# Fitting an antibody to a bacterial antibiotic biosynthesis monooxygenase

An arginine on a helix of the target, a bacterial antibiotic biosynthesis monooxygenase, was the most distinctive residue of this site, offering a charged tip for polar partners and a long stem for packing. A second arginine sat beside it, and an alanine-rich helical stretch lay nearby.

Target sequence: MTIVAIFEAVAGREDELAAALAALVAPTRAEDGCLDYDLHRDLERPGRFLFYENWTTRAAWNAHMESPHLRRHRETSPPLVARAEILQMEPTEGPD

The starting antibody Fv: VH: EVQLVQSGAEVKKPGASVKVSCKASGYTFRDPYAYWVRQAPGQGLEWIGEINILSGITNFNEKFKSRATLTVDTSTSTAYLELSSLRSEDTAVYYCARGDFRQYWGQGTLVTVSS VL: DIQMTQSPSSLSASVGDRVTITCKASQNIKSWLAWFQQKPGKAPKGLIYSASKLQSGVPSRFSGSGSGTDFTLTISSLQPEDFATYYCQQDWSLPLTFGQGTKVEIK

Structure prediction before any mutation:
Amino acid sequence: MTIVAIFEAVAGREDELAAALAALVAPTRAEDGCLDYDLHRDLERPGRFLFYENWTTRAAWNAHMESPHLRRHRETSPPLVARAEILQMEPTEGPD
Amino acid sequence: EVQLVQSGAEVKKPGASVKVSCKASGYTFRDPYAYWVRQAPGQGLEWIGEINILSGITNFNEKFKSRATLTVDTSTSTAYLELSSLRSEDTAVYYCARGDFRQYWGQGTLVTVSS
Amino acid sequence: DIQMTQSPSSLSASVGDRVTITCKASQNIKSWLAWFQQKPGKAPKGLIYSASKLQSGVPSRFSGSGSGTDFTLTISSLQPEDFATYYCQQDWSLPLTFGQGTKVEIK
């Protein structure tokens, strides 16, 4: 199961959001069922960030959404976030 | 080599404040939090709180929240714990910790509070 | 607050012994449990995170197991440098809390 999570910072708070999102990386990568959890910063829009995530099951991702680091993030980061979008995705096969 | 170097031992009277520093050097930590823990003589470990070095986000043990202040100086890579209204039971070694899941610890700072 | 209770409070063992220390959480903490080693007069250092994963540079004789409320640290063959106090810590819920410690002594 693939997740793409996109965050846009409140103007002037881009580096604060970067740090708040970075705090999620190590604990998330330690979760059961986490295959990939990669934070990226948009090169053309430095206030925009993307997580690229792969999970073994939807249940693993649901458990992640209830993790202590995600609970704390939801309590502390809203003043930093202007916009957030989560894309829940599955692989599509190529023509072969 | 990862190094967390803390300020030297302090002797304080009840009611005073103490400010302990923790300077990180020679390493870029993936986890942006600095953690503060204390250990009274002959006792176990007690979490005081934590601060995200760049965002300034803090979380505190409620026991300390009214008396503890966590700050950072990013220009020197130094985190600070200030504890006010000291009591004799605040006598302890104060540690900072950094890294994934608090892997690395400073050498500790003994704070003695005596009448 | 989540209480962490370690057993035993202390133990005596010889070099080469298999040592087992337990840690019990007052609530389900899933696998959000770390182990730390502290030698006399020294700062703690991290050993285990996520209940069972070794920190970098930790010898493979250390292992962790468990989930939910019951956790175990095992030292498969005790070495002279392993005589220390061991602490568990949960990071499932704030405040972060430690067990009371288990002192491993020379028999």
């Amino acid at each position: 199961m693939t997740i793409v999570a996109i965050f846009e910072a409140v103007a002037g708070r881009e580096d604060e959001l970067a740090a708040a999102l970075a705090a999620l990386v190590a604990p998330t990568r330690a979760e059961d069922g986490c295959l990939d959890y990669d934070l990226h910063r948009d090169l053309e829009r430095p206030g925009r960030f993307l997580f690229y995530e792969n999970w073994t099951t939807r249940a693993a991702w649901n458990a992640h959404m209830e993790s202590p680091h995600l609970r704390r993030h939801r309590e502390t980061s809203p003043p930093l976030v202007a916009r957030a979008e989560i894309l829940q995705m599955e692989p599509t096969e190529g023509p072969d | 080599e990862v190094q967390l170097v803390q300020s030297g031992a302090e002797v304080k009277k009840p009611g005073a404040s103490v400010k302990v520093s923790c300077k990180a050097s020679g390493y870029t930590f993936r986890d942006p939090y600095a953690y503060w823990v204390r250990q009274a003589p002959g006792q176990g470990l007690e979490w005081i709180g934590e601060i995200n070095i760049l965002s300034g986000i803090t979380n505190f043990n409620e026991k300390f929240k009214s008396r503890a202040t966590l700050t950072v100086d990013t220009s020197t890579s130094t985190a600070y714990l200030e504890l006010s209204s000291l009591r004799s039971e605040d006598t302890a070694v104060y540690y900072c910790a950094r890294g994934d899941f608090r892997q690395y610890w400073g050498q500790g700072t003994l704070v003695t509070v005596s009448s | 607050d989540i209480q962490m209770t370690q057993s035993p409070s202390s133990l005596s063992a010889s070099v080469g012994d298999r040592v087992t220390i337990t840690c019990k959480a007052s609530q389900n903490i899933k696998s959000w449990l770390a182990w730390f080693q502290q030698k006399p007069g020294k700062a703690p250092k991290g050993l285990i995170y996520s209940a069972s994963k070794l920190q970098s540079g930790v010898p493979s004789r250390f292992s962790g197991s468990g989930s939910g409320t019951d956790f175990t640290l095992t030292i498969s063959s005790l070495q002279p440098e392993d005589f220390a106090t061991y602490y568990c810590q949960q990071d499932w819920s704030l405040p972060l809390t430690f067990g009371q410690g288990t002192k491993v002594e020379i028999k």

All structures and binding outcomes here are predictions, with no experimental measurements behind them. Numbering runs sequentially along each chain, and antibody residues are marked heavy or light.

At the start, the heavy loops covered target E16, A19, A23, A26, P27 and A30, and reached T76. Light CDR-L3 met the two arginines, target R71 and R72, while light W32 rested against target P27, E31, P68 and H69.

## Step 1: heavy Y33->V + heavy D100->Y + light L96->Q

As far as predicted binding went, this combination was detrimental. Heavy Y33 in CDR-H1 had packed against target A23, which the shorter valine hardly reached. Heavy position 100 in CDR-H3 traded target A26 for P27, and light position 96 still only grazed target R72. Lost packing may have contributed, but no mutation was tested alone.

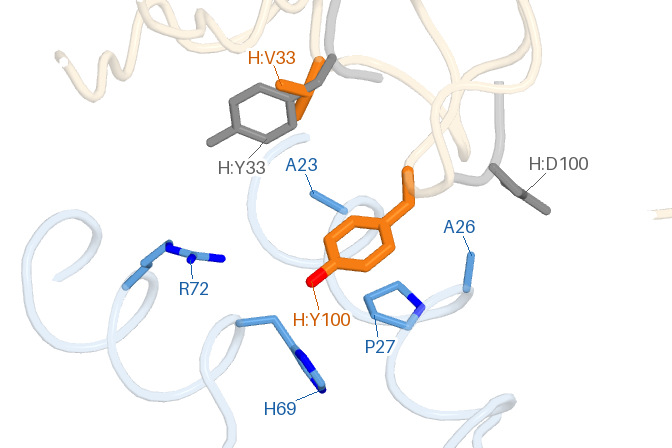
Heavy D100->Y + heavy Y33->V near target A23, A26 and P27, with old side chains gray, new ones orange and target residues blue. The close-ups each come from a single predicted structure, whose polar contacts are dashed; only those that persist from model to model count as bonds in the text.

## Step 2: heavy F29->K + heavy L54->V + light L94->I

These mutations made predicted binding weaker. Heavy V54 kept the contact with target A19, light I94 kept that with target R72, and heavy position 29 had no lasting target contact in either form. The contacts therefore did not explain the decline.

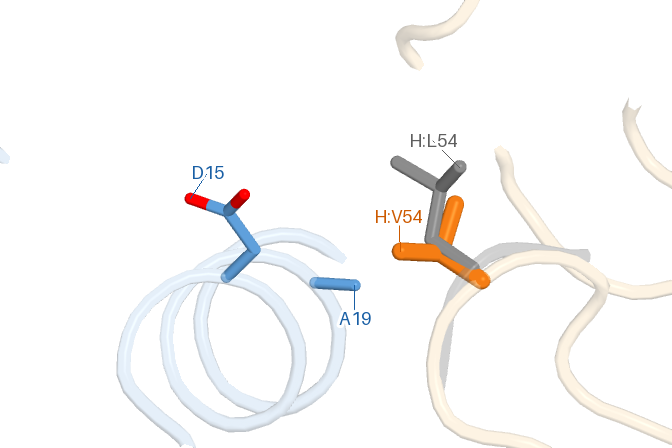
Heavy L54->V beside target D15 and A19.

## Step 3: heavy L54->V + light L94->D + light P95->E

For this set, the computed binding verdict was strongly unfavorable. The leucines at heavy 54 and light 94 had rested on target A19 and R72, respectively, but the variant could not be placed reliably. Light P95 had made no steady contact, though replacing a proline may have unsettled CDR-L3.

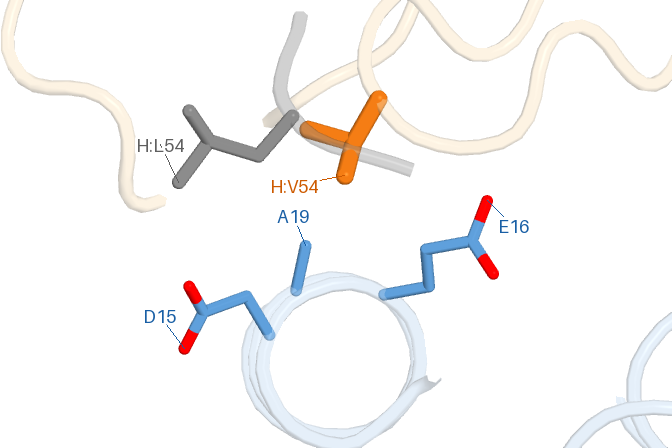
Heavy L54->V with target D15, E16 and A19.

## Step 4: heavy S55->V + light W92->Y + light L94->D

For modelled binding, these changes were highly detrimental. Heavy S55 had touched target E16, light W92 had covered target P68 and R71, and light L94 had met target R72. No dependable pose emerged, so disrupted packing around the arginines was only a possible cause.

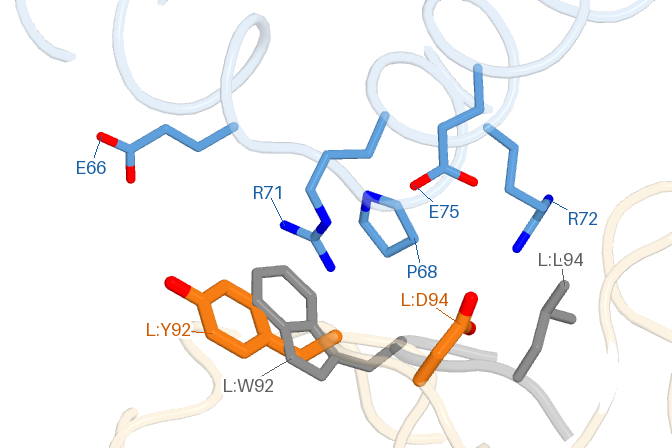
Light W92->Y + light L94->D near target P68, R71, R72 and E75.

## Step 5: heavy Y33->W + heavy L54->V + heavy N59->L

This trio made predicted binding stronger. In CDR-H2, heavy N59 had only brushed target R72 and T76, whereas leucine packed against both, plausibly suiting the arginine's stem and the threonine's methyl group. Heavy V54 met target E16 as well as A19, while heavy W33 merely skimmed target A23 and T76.

Elsewhere, heavy P32 gained packing against target A19, and light D91 formed a salt bridge with target R72. All three mutations were carried forward in the best design so far.

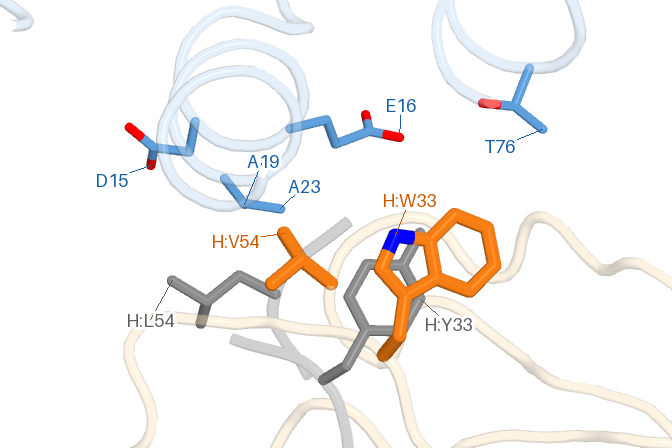
Heavy L54->V + heavy Y33->W with target E16, A19, A23 and T76.

## Step 6: light L94->V

The predicted binding verdict on light L94->V was strongly unfavorable. Leucine had lain against target R72, and valine, one carbon smaller, lost steady contact. Light D91 also lost its salt bridge and backbone hydrogen bond to that arginine, which paired with heavy E50 instead. Leucine's reach apparently helped organize this part of the interface.

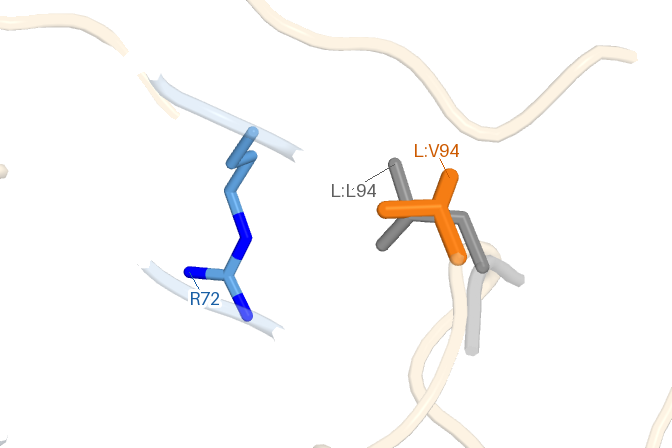
Light L94->V beside target R72.

## Step 7: heavy V54->T

As far as computed binding went, heavy V54->T was very detrimental. Threonine retained the contact with target A19 but lost that with target E16. It resembles valine in shape, with a hydroxyl replacing a methyl group, so the result suggested that polarity was poorly tolerated here.

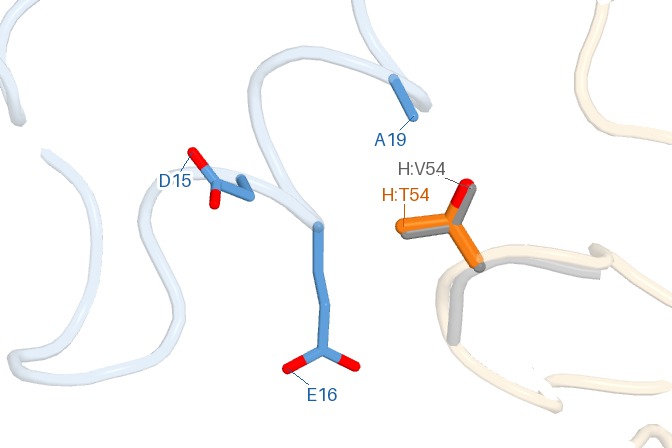
Heavy V54->T near target D15, E16 and A19.

## Step 8: light S93->D

Light S93->D made modelled binding stronger. The CDR-L3 serine had scarcely reached target R71 and R72, while aspartate formed a salt bridge with R71. The gain probably came from adding a complementary charge at a position with little packing to lose. The mutation joined the best design so far.

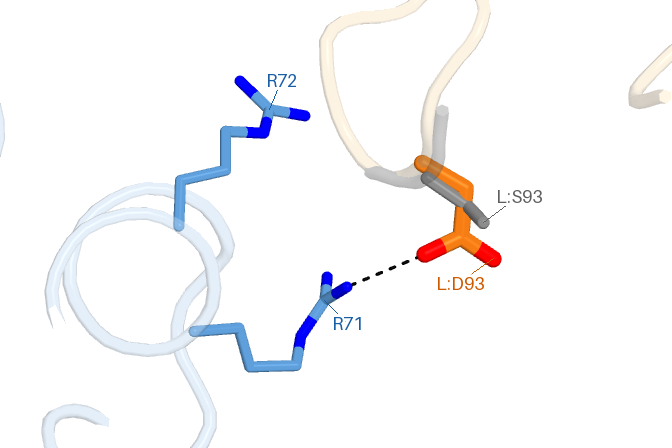
Light S93->D with target R71 and R72.

## Step 9: heavy N52->F

For heavy N52->F, the predicted binding verdict was strongly unfavorable. The CDR-H2 asparagine had made glancing contact with target A20, and the phenylalanine variant had no trustworthy pose. The larger ring may have been hard to accommodate in the interface as it was then arranged.

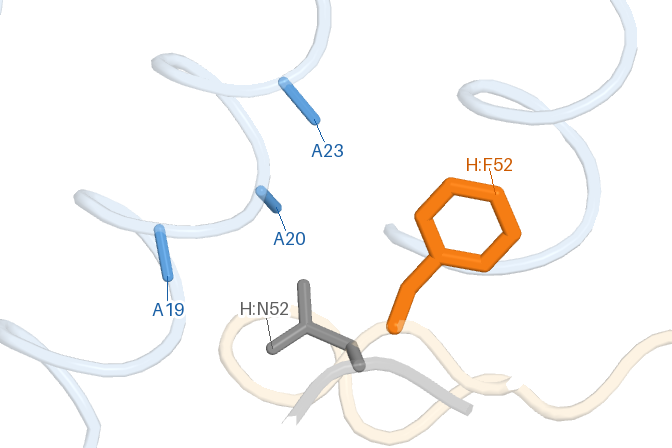
Heavy N52->F laid onto the earlier design's pose, near target A19, A20 and A23.

## Step 10: heavy W33->I + heavy S55->K + light W92->Y

In terms of expected binding, this combination was highly detrimental. Heavy W33 had grazed target A23, heavy S55 had met target E16, and light W92 had covered target P68 while its backbone hydrogen-bonded to both arginines. Lysine might seem a natural partner for the glutamate, but without a reliable pose neither that pairing nor the cause of the loss could be established.

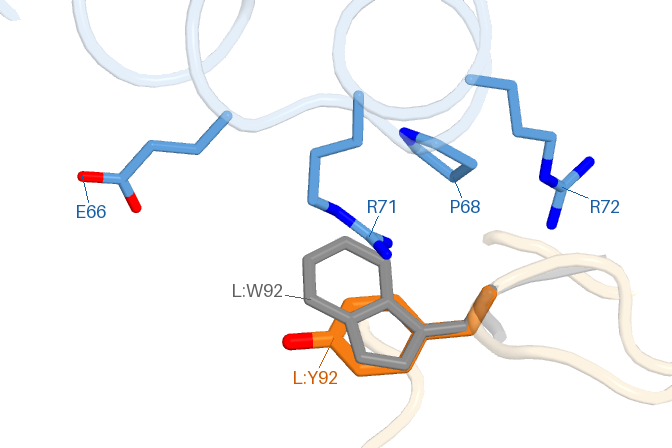
Light W92->Y overlaid on the earlier design's pose, with target P68, R71 and R72.

## Step 11: light W92->Y + light L94->D + light L96->F

These CDR-L3 mutations made predicted binding much weaker. Light Y92 preserved packing against target P68, and light F96 remained marginal. Light D94, however, gave up leucine's contact with target R72 and sat near target E75, where like charges probably repelled.

Target R72 also lost its bonds to light D91, engaging heavy W33 and E50 instead. An acid introduced near an arginine can end up facing a different neighbor.

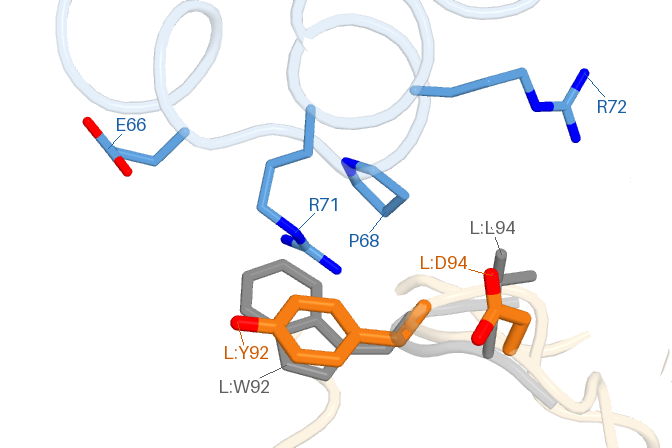
Light W92->Y + light L94->D near target E66, P68, R71 and R72.

## Step 12: heavy L59->N

On this reversion, the computed binding verdict was strongly unfavorable. Leucine's packing against target R72 and T76 dwindled to a faint touch on T76. Heavy F101 also lost target A26, although light W92 gained packing against target R71. By isolating one mutation from step 5, this result supported a real contribution from heavy L59.

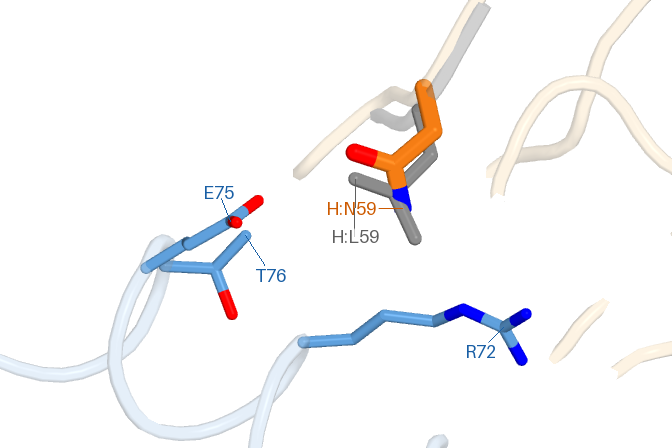
Heavy L59->N beside target R72, E75 and T76.

## Step 13: heavy D31->F + heavy W33->L + heavy F101->V

As far as predicted binding went, this set was very detrimental. Heavy F101 in CDR-H3 had covered target A26 and P27, but valine made no steady contact, nor did heavy L33. Heavy P32 also lost target A19.

Heavy F31 picked up target A26, and other new contacts included a salt bridge from light K53 to target D32. These did not compensate, perhaps because the ring over the target's proline mattered more.

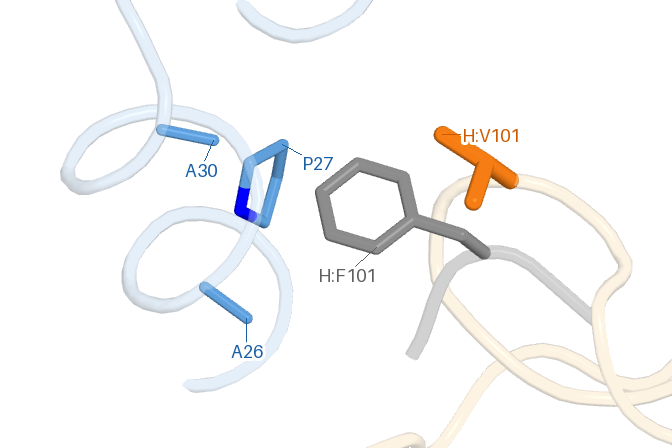
Heavy F101->V with target A26, P27 and A30.

## Step 14: heavy N52->D + heavy L59->N + light W92->Y

Together, these made expected binding much weaker, and no credible pose was found. Removing heavy L59 from target R72 and T76 had already been costly alone. Any further effect of the acid near target A20, or the smaller ring near target P68, could not be separated out.

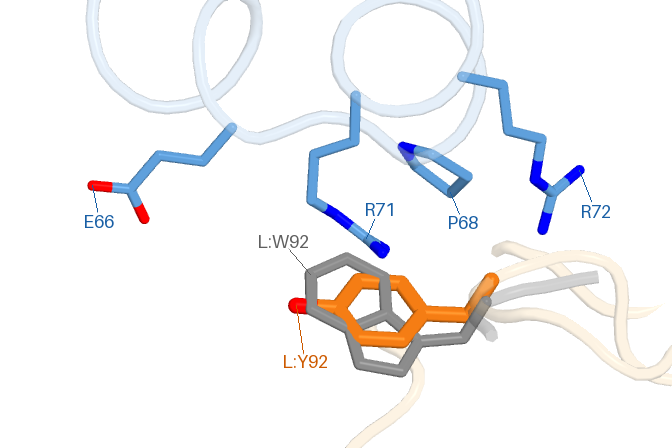
Light W92->Y placed on the earlier design's pose, near target P68, R71 and R72.

## Step 15: heavy N52->F + light S50->V + light D91->Q

For this combination, the predicted binding verdict was favorable. Heavy F52 packed against target A19 and A20, whose small methyl side chains can suit a flat ring. Light position 50 still only brushed target A30. Light Q91 gave up aspartate's bonds to target R72 and just grazed target P68.

Heavy W33 now packed against target R72 and T76, and heavy Y35 hydrogen-bonded to that arginine. Contacts were lost between heavy V54 and target A19, heavy S55 and target E16, and light K53 and the target A30 backbone. Since heavy N52->F alone had fared badly, the light mutations probably allowed a rearrangement that accommodated the ring. All three entered the best design so far.

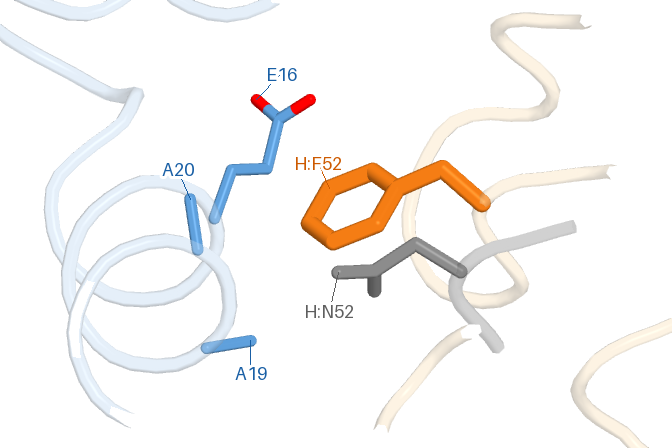
Heavy N52->F beside target E16, A19 and A20.

## Step 16: heavy L59->P

For modelled binding, heavy L59->P was detrimental. Proline kept none of leucine's packing against target R72 and T76. Heavy Y35 lost its hydrogen bond, heavy W33 lost target T76, and heavy P32 lost target A19. As with asparagine, the missing nonpolar reach was a likely cause, perhaps compounded by proline's constrained backbone.

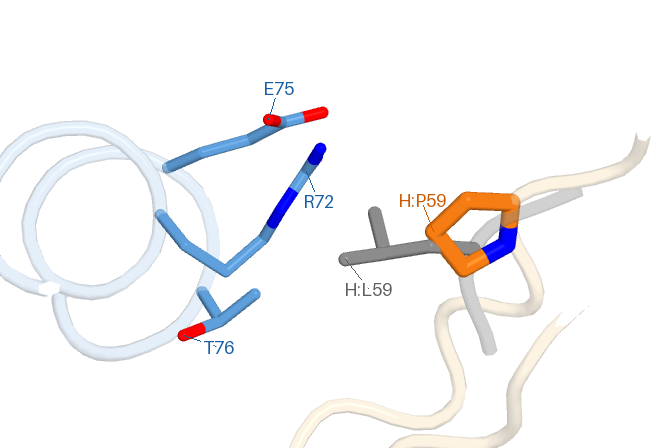
Heavy L59->P near target R72, E75 and T76.

## Step 17: heavy W33->Y + heavy S55->Y + light W92->D

These mutations made predicted binding much weaker. Heavy W33 had lain against target R72 and T76, and light W92 against target P68, while heavy S55 had hardly touched target E16. Removing both tryptophans plausibly cost packing, but the variant's pose was too uncertain to confirm it.

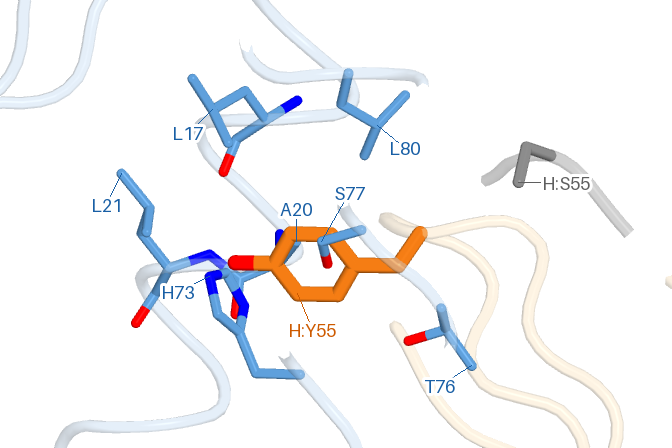
Heavy S55->Y laid onto the earlier design's pose, near target L17, A20, T76 and L80.

## The resulting design

The design from step 15 was the best overall, with predicted binding far better than at the start. It carried heavy Y33->W + N52->F + L54->V + N59->L and light S50->V + D91->Q + S93->D.

Its sequence: VH: EVQLVQSGAEVKKPGASVKVSCKASGYTFRDPWAYWVRQAPGQGLEWIGEIFIVSGITLFNEKFKSRATLTVDTSTSTAYLELSSLRSEDTAVYYCARGDFRQYWGQGTLVTVSS VL: DIQMTQSPSSLSASVGDRVTITCKASQNIKSWLAWFQQKPGKAPKGLIYVASKLQSGVPSRFSGSGSGTDFTLTISSLQPEDFATYYCQQQWDLPLTFGQGTKVEIK

Its interface was modelled with confidence, although like charges remained close: heavy R30 near target R29, and heavy R102 near target R72.

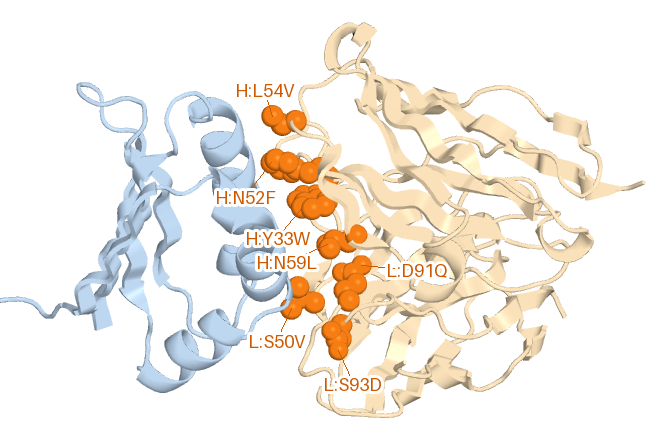
The whole final complex, with the target pale blue, the binder pale orange and side chains that differ from the start as orange spheres.

## What this target wants from a binder

The predictions favored nonpolar reach around target R72 and T76, best supported for the leucines at heavy 59 and, in the earlier arrangement, light 94. In the final model, heavy W33 added packing there, while heavy Y35 and E50 supplied the arginine's polar partners. Target R71 favored an acid at light 93.

Along the alanine-rich stretch, the predictions favored valine over threonine at heavy 54, and phenylalanine at heavy 52 only alongside the light 50 and 91 mutations. Aromatic rings at heavy 101, over target A26 and P27, and light 92, over target P68, looked worth keeping, though neither was changed alone.

The predictions argued against shortening those leucines, putting proline at heavy 59, or placing an acid at light 94 near target E75, although that acid was tested only in combinations.